The starting design is an 87-residue helical minibinder that lays its first and third helices against bifunctional protein FolD from Pseudomonadota, with the second helix making only a small contribution.

The target sequence: MTARILDGKRIANELLDQIAGRVAARQEQGLRTPGLAVILVGSDPASAVYVRNKRRACDQVGFNSFGFDLPAETPQDELFALIDRLNADPDVHGILVQSPLPPHIDEDALVDRIDPSKDVDGFQAINIGRLALRRFGLRPCTPKGVMTLLGHTDQPVRGKHAVIVGVSNHVGRPLGLELLIAGATTTSCHRFTPDLEAHVRRADIVVVAVGKPGLVKGEWIKPGAVVVDVGINRLDDGRLVGDVEFETAAERAGWITPVPGGVGPMTVATLIENTLEAAEMADAG

The starting binder: QEDESYENEFDDAVIVILKEAQERVKNNAKTLEDYEKLKEKVLALIKEAAIKYGASLKDYREFVEIFLEWFKEQLEAFKKKQKKKEQ

Backbone model:
């Protein structure tokens, strides 16, 4: 049977439309327009594209977008001062510092300086701690986006065996925590895992986030499984593919994300969602 | 509906092309000729992606400009490094 497609582009667009409606309702009620500050240091070209896309998503939903395009040599103390100012600004609900930063900047220190209530990327150590402790807080965008995608399947997460291939701080580690909270049995696989195939074959849910095309073979997919492919890779012929062998996996899976058009669009939409949540939390205070 | 609410496929393609370019500068670009070949290849790849995924002229031009600004900085840094070695 051919798998059903987890269409992240469509789901992300639906989410953004809903958020735009909520922003309009806030404005009619006289509440502050949600504001997102995006800090870009230097001219890293992939970073510039990511920032442009985040700003366009802000425009689409009616957020205030505060851009800070700073020279590569900007001193670290100047960045700390900017973050302190943005933390204190009631018109700024989210603060994002685009990675990577130049080598003279201590990225961890900069991120930890962001007020946890404005950490819309969700990677500030306090927010990761809140996630681990099952407390309310802003959650990392890609893992939260994956949980949203899973919610659009006919396959409840509770009681499922979820295999996570890849253990990055940005995806695999926080996703493992999200899946545990949702009631999955989780197995985290990484470069030290012997016999990756054996783990994947038993999985009801497979999430792959490594950045290696074809790492997970389609024949390993348990019939009826949900496959979430976080990776994006470009082949020699220019095609964009994930970490999973899509064509063969789609013959076995019950649900599968495409690449592109699966997880990627959800990451941006989730950033927008986090920013609105931050604004709503600020209203409550 | 006809609205370009997202051609995220083009954006994704460009992001990967740009990351590959960064890796090539880091690991493989040793001569001015290497830099010129890289420039020509990246511009061609962005154009090919724009055609394949139906990008607007505005988006295509924006990404070319992003790349060229970064490339100029890399080329200037390379030239400065070569000048120091000649001393």
């Amino acid at each position: 049977m051919t798998a059903r497609i987890l269409d992240g582009k469509r789901i992300a667009n639906e989410l953004l439309d809903q958020i735009a409606g909520r922003v309009a309702a806030r404005q009619e009620q006289g509440l502050r327009t949600p504001g997102l500050a995006v800090i870009l240091v230097g001219s890293d070209p992939a970073s510039a594209v990511y920032v442009r896309n985040k700003r366009r998503a802000c425009d689409q939903v009616g957020f205030n977008s505060f851009g800070f395009d700073l020279p590569a040599e900007t001193p670290q103390d100047e960045l700390f001062a900017l973050i302190d100012r943005l933390n204190a600004d009631p018109d700024v609900h989210g603060i994002l510092v685009q990675s990577p930063l130049p080598p003279h900047i201590d990225e961890d220190a900069l991120v930890d300086r962001i007020d946890p209530s404005k950490d819309v990327d969700g990677f500030q150590a306090i927010n990761i701690g809140r996630l681990a402790l099952r407390r309310f807080g802003l959650r990392p965008c890609t893992p939260k986006g994956v949980m949203t995608l899973l919610g659009h399947t006919d396959q409840p997460v509770r009681g499922k065996h979820a295999v996570i291939v890849g253990v990055s701080n940005h995806v695999g580690r926080p996703l493992g925590l999200e899946l545990l909270i949702a009631g999955a049995t989780t197995t985290s696989c990484h470069r030290f895992t012997p016999d990756l195939e054996a783990h994947v074959r038993r999985a009801d849910i497979v999430v792959v986030a490594v950045g290696k095309p074809g790492l997970v073979k389609g024949e390993w997919i348990k019939p009826g499984a949900v496959v979430v492919d976080v990776g994006i890779n470009r082949l020699d012929d220019g095609r964009l593919v994930g970490d999973v062998e899509f064509e063969t996996a789609a013959e076995r899976a019950g649900w599968i994300t495409p690449v592109p058009g699966g997880v990627g669009p959800m990451t941006v939409a989730t950033l927008i969602e986090n920013t609105l949540e931050a604004a709503e939390m600020a209203d409550a205070g | 509906q006809e609205d370009e609410s997202y051609e995220n496929e083009f954006d994704d393609a460009v992001i990967v092309i740009l990351k590959e370019a960064q890796e090539r500068v880091k690991n493989n670009a040793k001569t001015l000729e290497d830099y010129e070949k890289l420039k020509e290849k990246v511009l061609a790849l962005i154009k090919e992606a724009a055609i394949k995924y139906g990008a607007s002229l505005k988006d295509y031009r924006e990404f070319v400009e992003i790349f060229l600004e970064w490339f100029k900085e890399q080329l200037e840094a390379f030239k400065k490094k070569q000048k120091k070695k000649e001393q």

Binder helix 1 reaches from target Pro45, Val49 and Tyr50 across to the strands bearing Arg234 and Leu240. Helix 3 lies alongside, facing the target between Ser43 and Arg56. All structures and outcomes here are computed rather than measured, with each effect judged by comparing predicted interfaces.

What do p.Ala13Leu and p.Trp70Tyr do together? Binder Ala13, in helix 1, touches target Leu240, and Trp70, in helix 3, rests on target Pro45. The mutant is a better predicted binder than the start and becomes the running best. Leu13 reaches target Arg234 as well as Leu240, while Tyr70 stays on Pro45. Leucine may fill space that alanine left empty, though neither mutation is tested alone.

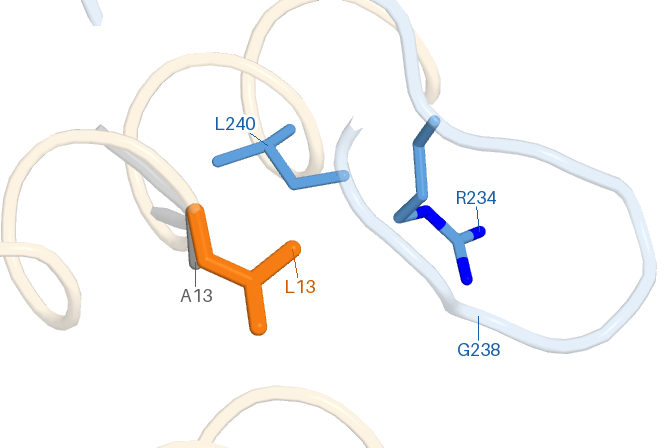
The p.Ala13Leu site, with the old side chain gray, the new one orange, and target Arg234, Gly238 and Leu240 blue. Throughout, dashed lines are the polar contacts of just the one model drawn; some don't hold up in repeat predictions, and the text doesn't count them.

How does the design respond to p.Glu2Met and p.Ile17Lys? Binder Glu2, in the opening loop, has no lasting partner, and Ile17, in helix 1, grazes target Arg234. The result is a far poorer predicted binder than the running best. Neither new residue holds onto the target, and the binder shifts, losing contacts with target Ala46, Leu240 and Pro260 while gaining others through helix 3. Repulsion between lysine and Arg234 could contribute.

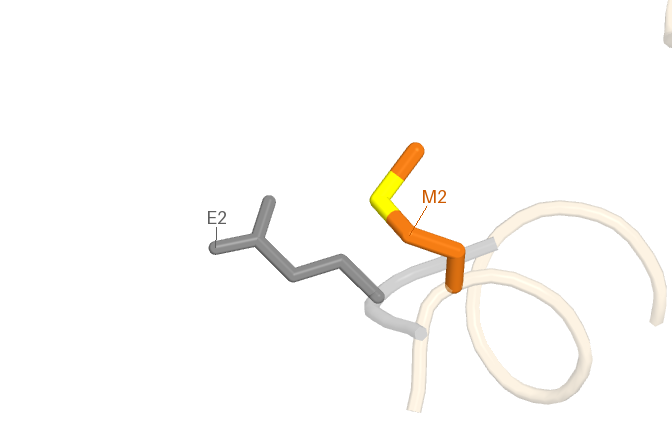
The p.Glu2Met site, with the old binder laid onto the new pose and no target residue near enough to draw.

What follows from p.Leu18Tyr with p.Ile66Val? Binder Leu18, in helix 1, and Ile66, in helix 3, both touch target Pro45, and Ile66 also meets Ala48. This pair makes a poorer predicted binder and is dropped. Tyr18 adds target Val49, but Val66 no longer reaches Ala48. The shorter side chain, or a hydroxyl in a nonpolar patch, may outweigh the added contact.

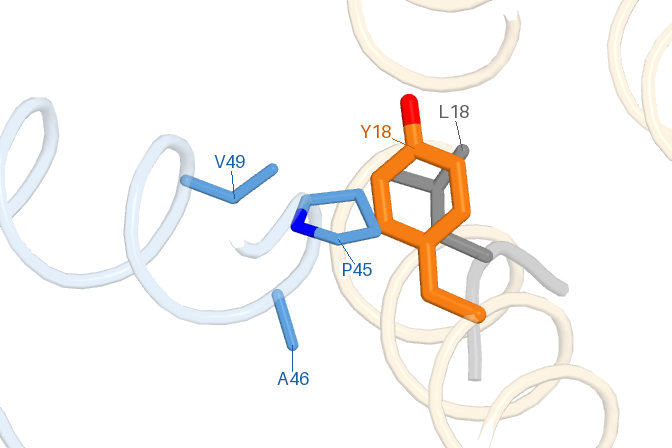
The p.Leu18Tyr site beside target Pro45, Ala46 and Val49.

Where do p.Glu2Val and p.Gln22Tyr lead? Binder Glu2 is free of the target, whereas Gln22, in helix 1, hydrogen-bonds to target Asp44 and touches Pro45. They give a far poorer predicted binder. Val2 finds target Val171, and Tyr22 lies against Asp44 without the hydrogen bond. The ring may be too bulky for this edge of the interface.

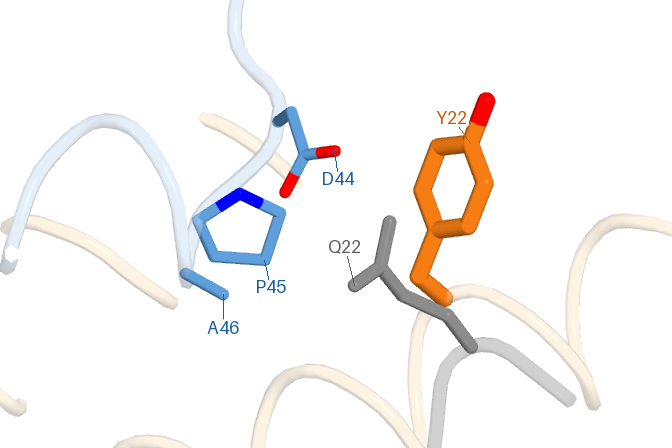
The p.Gln22Tyr site beside target Asp44, Pro45 and Ala46.

What if p.Gln22Tyr comes with p.Glu73Tyr instead? Binder Gln22 contacts target Asp44 and Pro45, and binder Glu73, in helix 3, hydrogen-bonds to target Ser43. This too is a far poorer predicted binder. Tyr22 only brushes Pro45, and Tyr73 trades Ser43 for a hydrogen bond to the target's own Glu73. The repeated setback casts suspicion on Tyr22, although it always has a companion mutation.

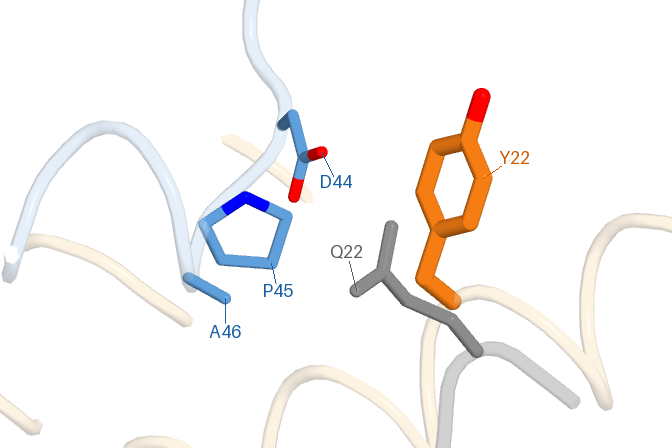
Target Asp44, Pro45 and Ala46 around p.Gln22Tyr in this mutant.

How do p.Ile15Leu and p.Asp59Glu fare? Binder Ile15, in helix 1, sits on target Val49 and Tyr50, and Asp59, in helix 3, forms salt bridges with target Arg52 and Arg56. The mutant is a far poorer predicted binder, conservative as both mutations are. Leu15 keeps its partners and adds target Ala46, but Glu59 scarcely meets either arginine. Side-chain shape and reach seem to matter even when charge and hydrophobicity are preserved.

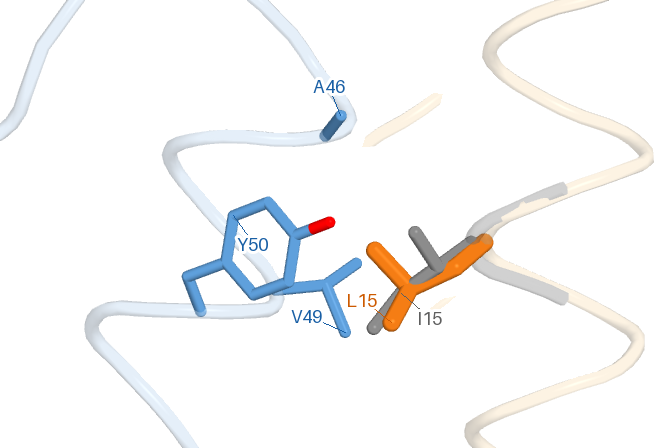
The p.Ile15Leu site with target Ala46, Val49 and Tyr50.

What comes of p.Asp12Tyr and p.Val16Gln, both in helix 1? Binder Asp12 lightly touches target Ile232, Leu240 and Pro260, while Val16 nestles against target Arg234 and Leu240. A poorer predicted binder results. Tyr12 settles on Ile232 and Leu240 and hydrogen-bonds to the Ile232 backbone, but Gln16 keeps only a faint contact with Arg234, and binder Lys19 loses target Tyr50. Those losses probably exceed what the tyrosine brings.

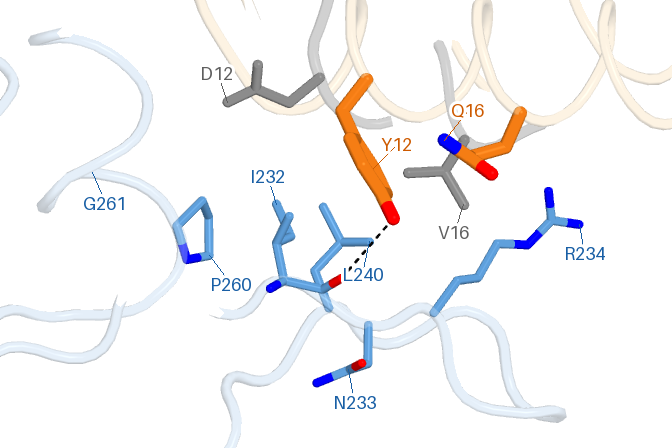
The p.Asp12Tyr and p.Val16Gln sites among target residues including Ile232, Arg234, Leu240 and Pro260.

What is the effect of p.Asp11Glu with p.Ile66Glu? Binder Asp11, in helix 1, has a salt bridge to target Arg52 and a hydrogen bond to Asn53, and Ile66 covers target Pro45 and Ala48. The combination is a far poorer predicted binder. Glu11 pairs with target Arg56 and Glu66 with Arg52, while binder Asp59 loses both salt bridges. The new acids appear to displace an existing network while sacrificing nonpolar packing.

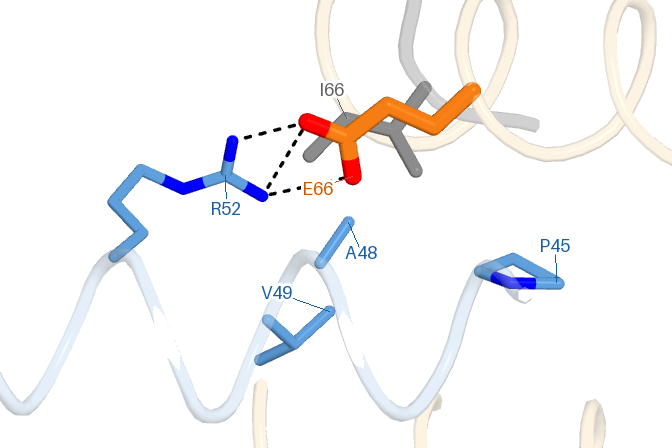
The p.Ile66Glu site with target Pro45, Ala48, Val49 and Arg52.

And p.Asp11Glu with p.Glu20Asp? Binder Asp11 engages target Arg52 and Asn53, and Glu20, further along helix 1, forms a salt bridge with target Arg234. This mutant is a poorer predicted binder than the running best. Glu11 keeps both partners and adds target Arg56, but Asp20 has no stable contact. Aspartate is probably too short to reach Arg234.

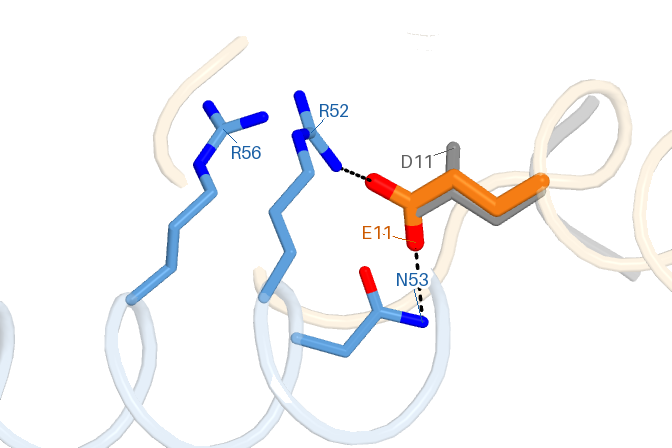
The p.Asp11Glu site facing target Arg52, Asn53 and Arg56.

What happens with p.Asp59Ser and p.Tyr70Phe, both in helix 3? Binder Asp59 bridges target Arg52 and Arg56, and Tyr70 rests on target Pro45. The mutant is about as good a predicted binder as the running best, which stays in place. Ser59 hydrogen-bonds to Arg52, and Phe70 keeps Pro45. Unless opposing effects cancel, a small polar residue can stand in at 59 and the hydroxyl at 70 is dispensable.

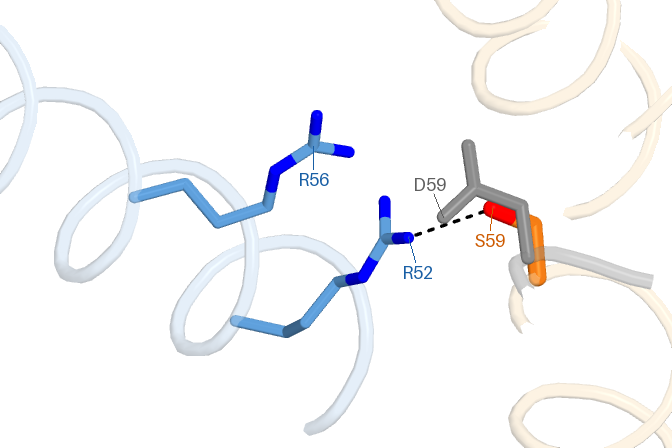
The p.Asp59Ser site with target Arg52 and Arg56.

How about p.Asp59Phe with p.Ile66Leu? Binder Asp59 pairs with the same target arginines, and Ile66 touches target Pro45 and Ala48. Together these yield a far poorer predicted binder. Phe59 leans on Arg56 with no polar bond, and Leu66 retains only Ala48. Unlike serine, phenylalanine cannot hydrogen-bond to Arg52, and leucine's branching may fit Pro45 less well.

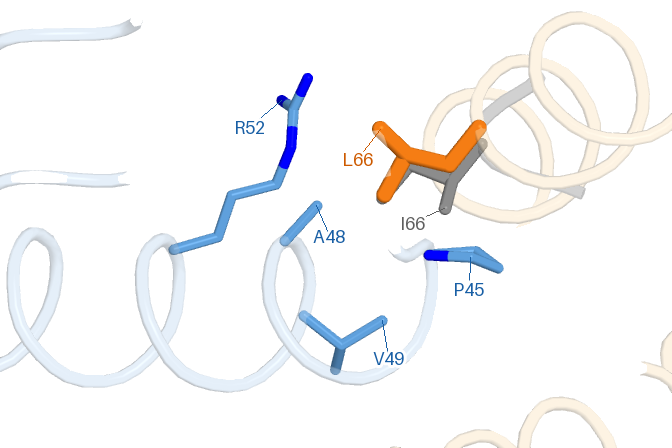
The p.Ile66Leu site near target Pro45, Ala48, Val49 and Arg52.

What do p.Asn8Tyr and p.Gln22Val change? In helix 1, binder Asn8 has no regular partner, while Gln22 bonds to target Asp44 and touches Pro45. The mutant is a better predicted binder, and both mutations join the running best. Tyr8 lies against target Lys9 and Pro265, plausibly extending the interface. Val22 keeps Pro45 without the Asp44 bond, suggesting that tyrosine's trouble here was more its bulk than that lost bond.

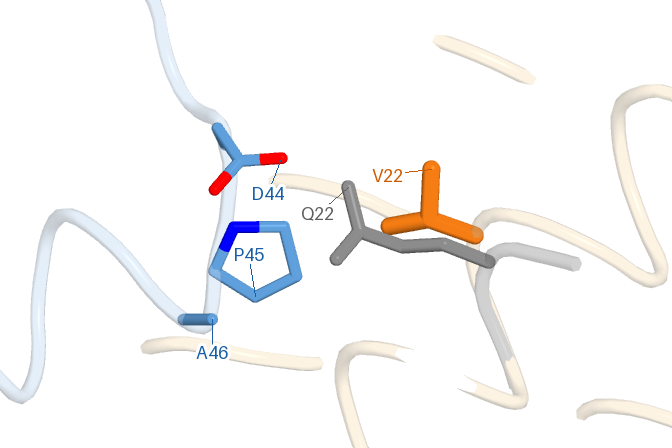
The p.Gln22Val site beside target Asp44, Pro45 and Ala46.

Where do p.Tyr8Glu and p.Glu20Phe take the design? Binder Tyr8 touches target Lys9 and Pro265, and Glu20 pairs with target Arg234. It becomes a poorer predicted binder, so neither is kept. Glu8 retains only Pro265, Phe20 finds no steady partner, and binder Ile17 slips off Arg234. Losing the ring at 8, the salt bridge at 20, or both could explain this.

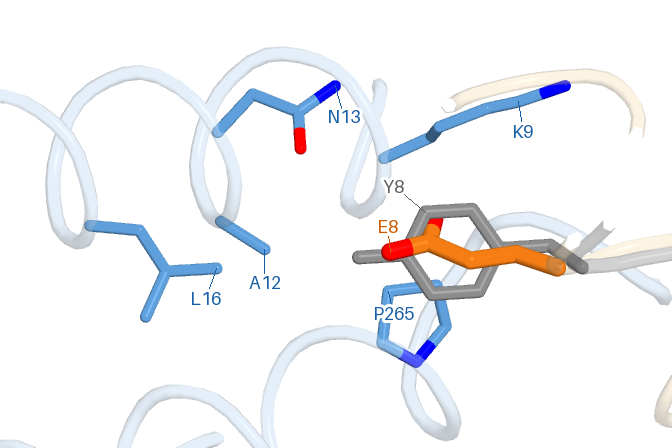
The p.Tyr8Glu site with target residues including Lys9, Asn13 and Pro265.

What results from p.Ser5Gln and p.Leu18Arg? Binder Ser5, in the opening loop, touches target Lys9, and Leu18 now lies on target Pro45 and Ala46. This is a far poorer predicted binder. Gln5 hydrogen-bonds to Lys9 and Arg18 adds a salt bridge to target Asp44, but the binder moves, parting its Tyr8 from target Pro265 and breaking the bond from its Asp11 to target Asn53. Accommodating a charge at this nonpolar patch may pull the interface out of register.

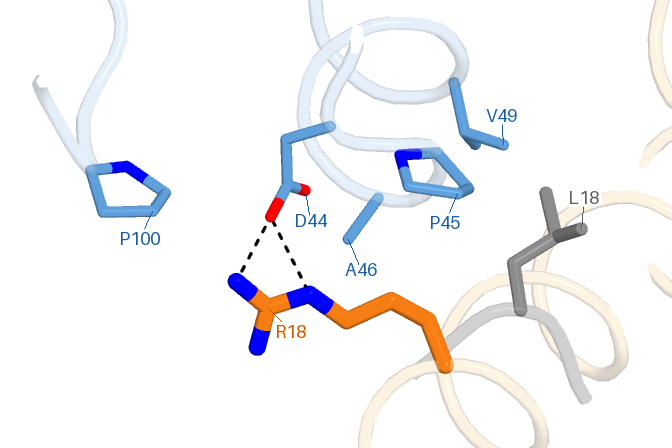
The p.Leu18Arg site with target residues including Asp44, Pro45, Ala46 and Val49.

How do p.Tyr6Gln and p.Leu18Phe play out? Binder Tyr6, in the opening loop, makes no consistent contact, and Leu18 covers target Pro45 and Ala46. The pair gives a better predicted binder and is carried forward. Gln6 only skims target Lys9, while Phe18 keeps both partners and adds Val49, and binder Glu62 regains its packing against target Arg52. A nonpolar ring likely suits this patch. Tyrosine also reached Val49, but it carried a hydroxyl and came with p.Ile66Val.

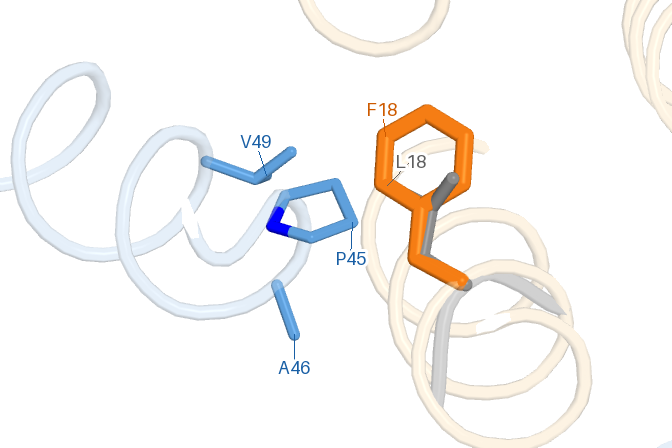
The p.Leu18Phe site beside target Pro45, Ala46 and Val49.

That mutant is the overall best and a far better predicted binder than the start, with a confidently modelled interface. It carries p.Tyr6Gln, p.Asn8Tyr, p.Ala13Leu, p.Leu18Phe, p.Gln22Val and p.Trp70Tyr.

Its sequence: QEDESQEYEFDDLVIVIFKEAVERVKNNAKTLEDYEKLKEKVLALIKEAAIKYGASLKDYREFVEIFLEYFKEQLEAFKKKQKKKEQ

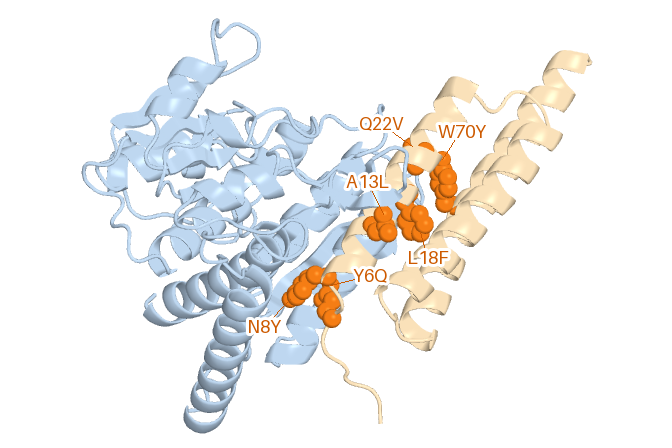
The whole final complex, with the target pale blue, the binder pale orange, and side chains that differ from the start as orange spheres.

Against FolD, the predictions favor close nonpolar packing over target Pro45, Ala46, Ala48, Val49 and Tyr50. On the binder, that means isoleucine at 15 and 66, phenylalanine at 18 and 63, a compact valine at 22, and tyrosine or perhaps phenylalanine at 70. They also favor aliphatic residues at binder 13, 16 and 17 against the strands bearing target Arg234 and Leu240, and tyrosine at 8 against target Lys9 and Pro265.

Around this packing, they favor acids of suitable length: binder Asp11 and Glu62 for target Arg52, Glu20 for Arg234, and Asp59 for Arg52 and Arg56, though serine seems tolerated at 59. Because mutations came in pairs, individual preferences remain inferences, but the predictions argue against positive charge at binder 17 or 18, tyrosine at 22, glutamine at 16, larger residues at 59, and replacing Glu20 or Ile66.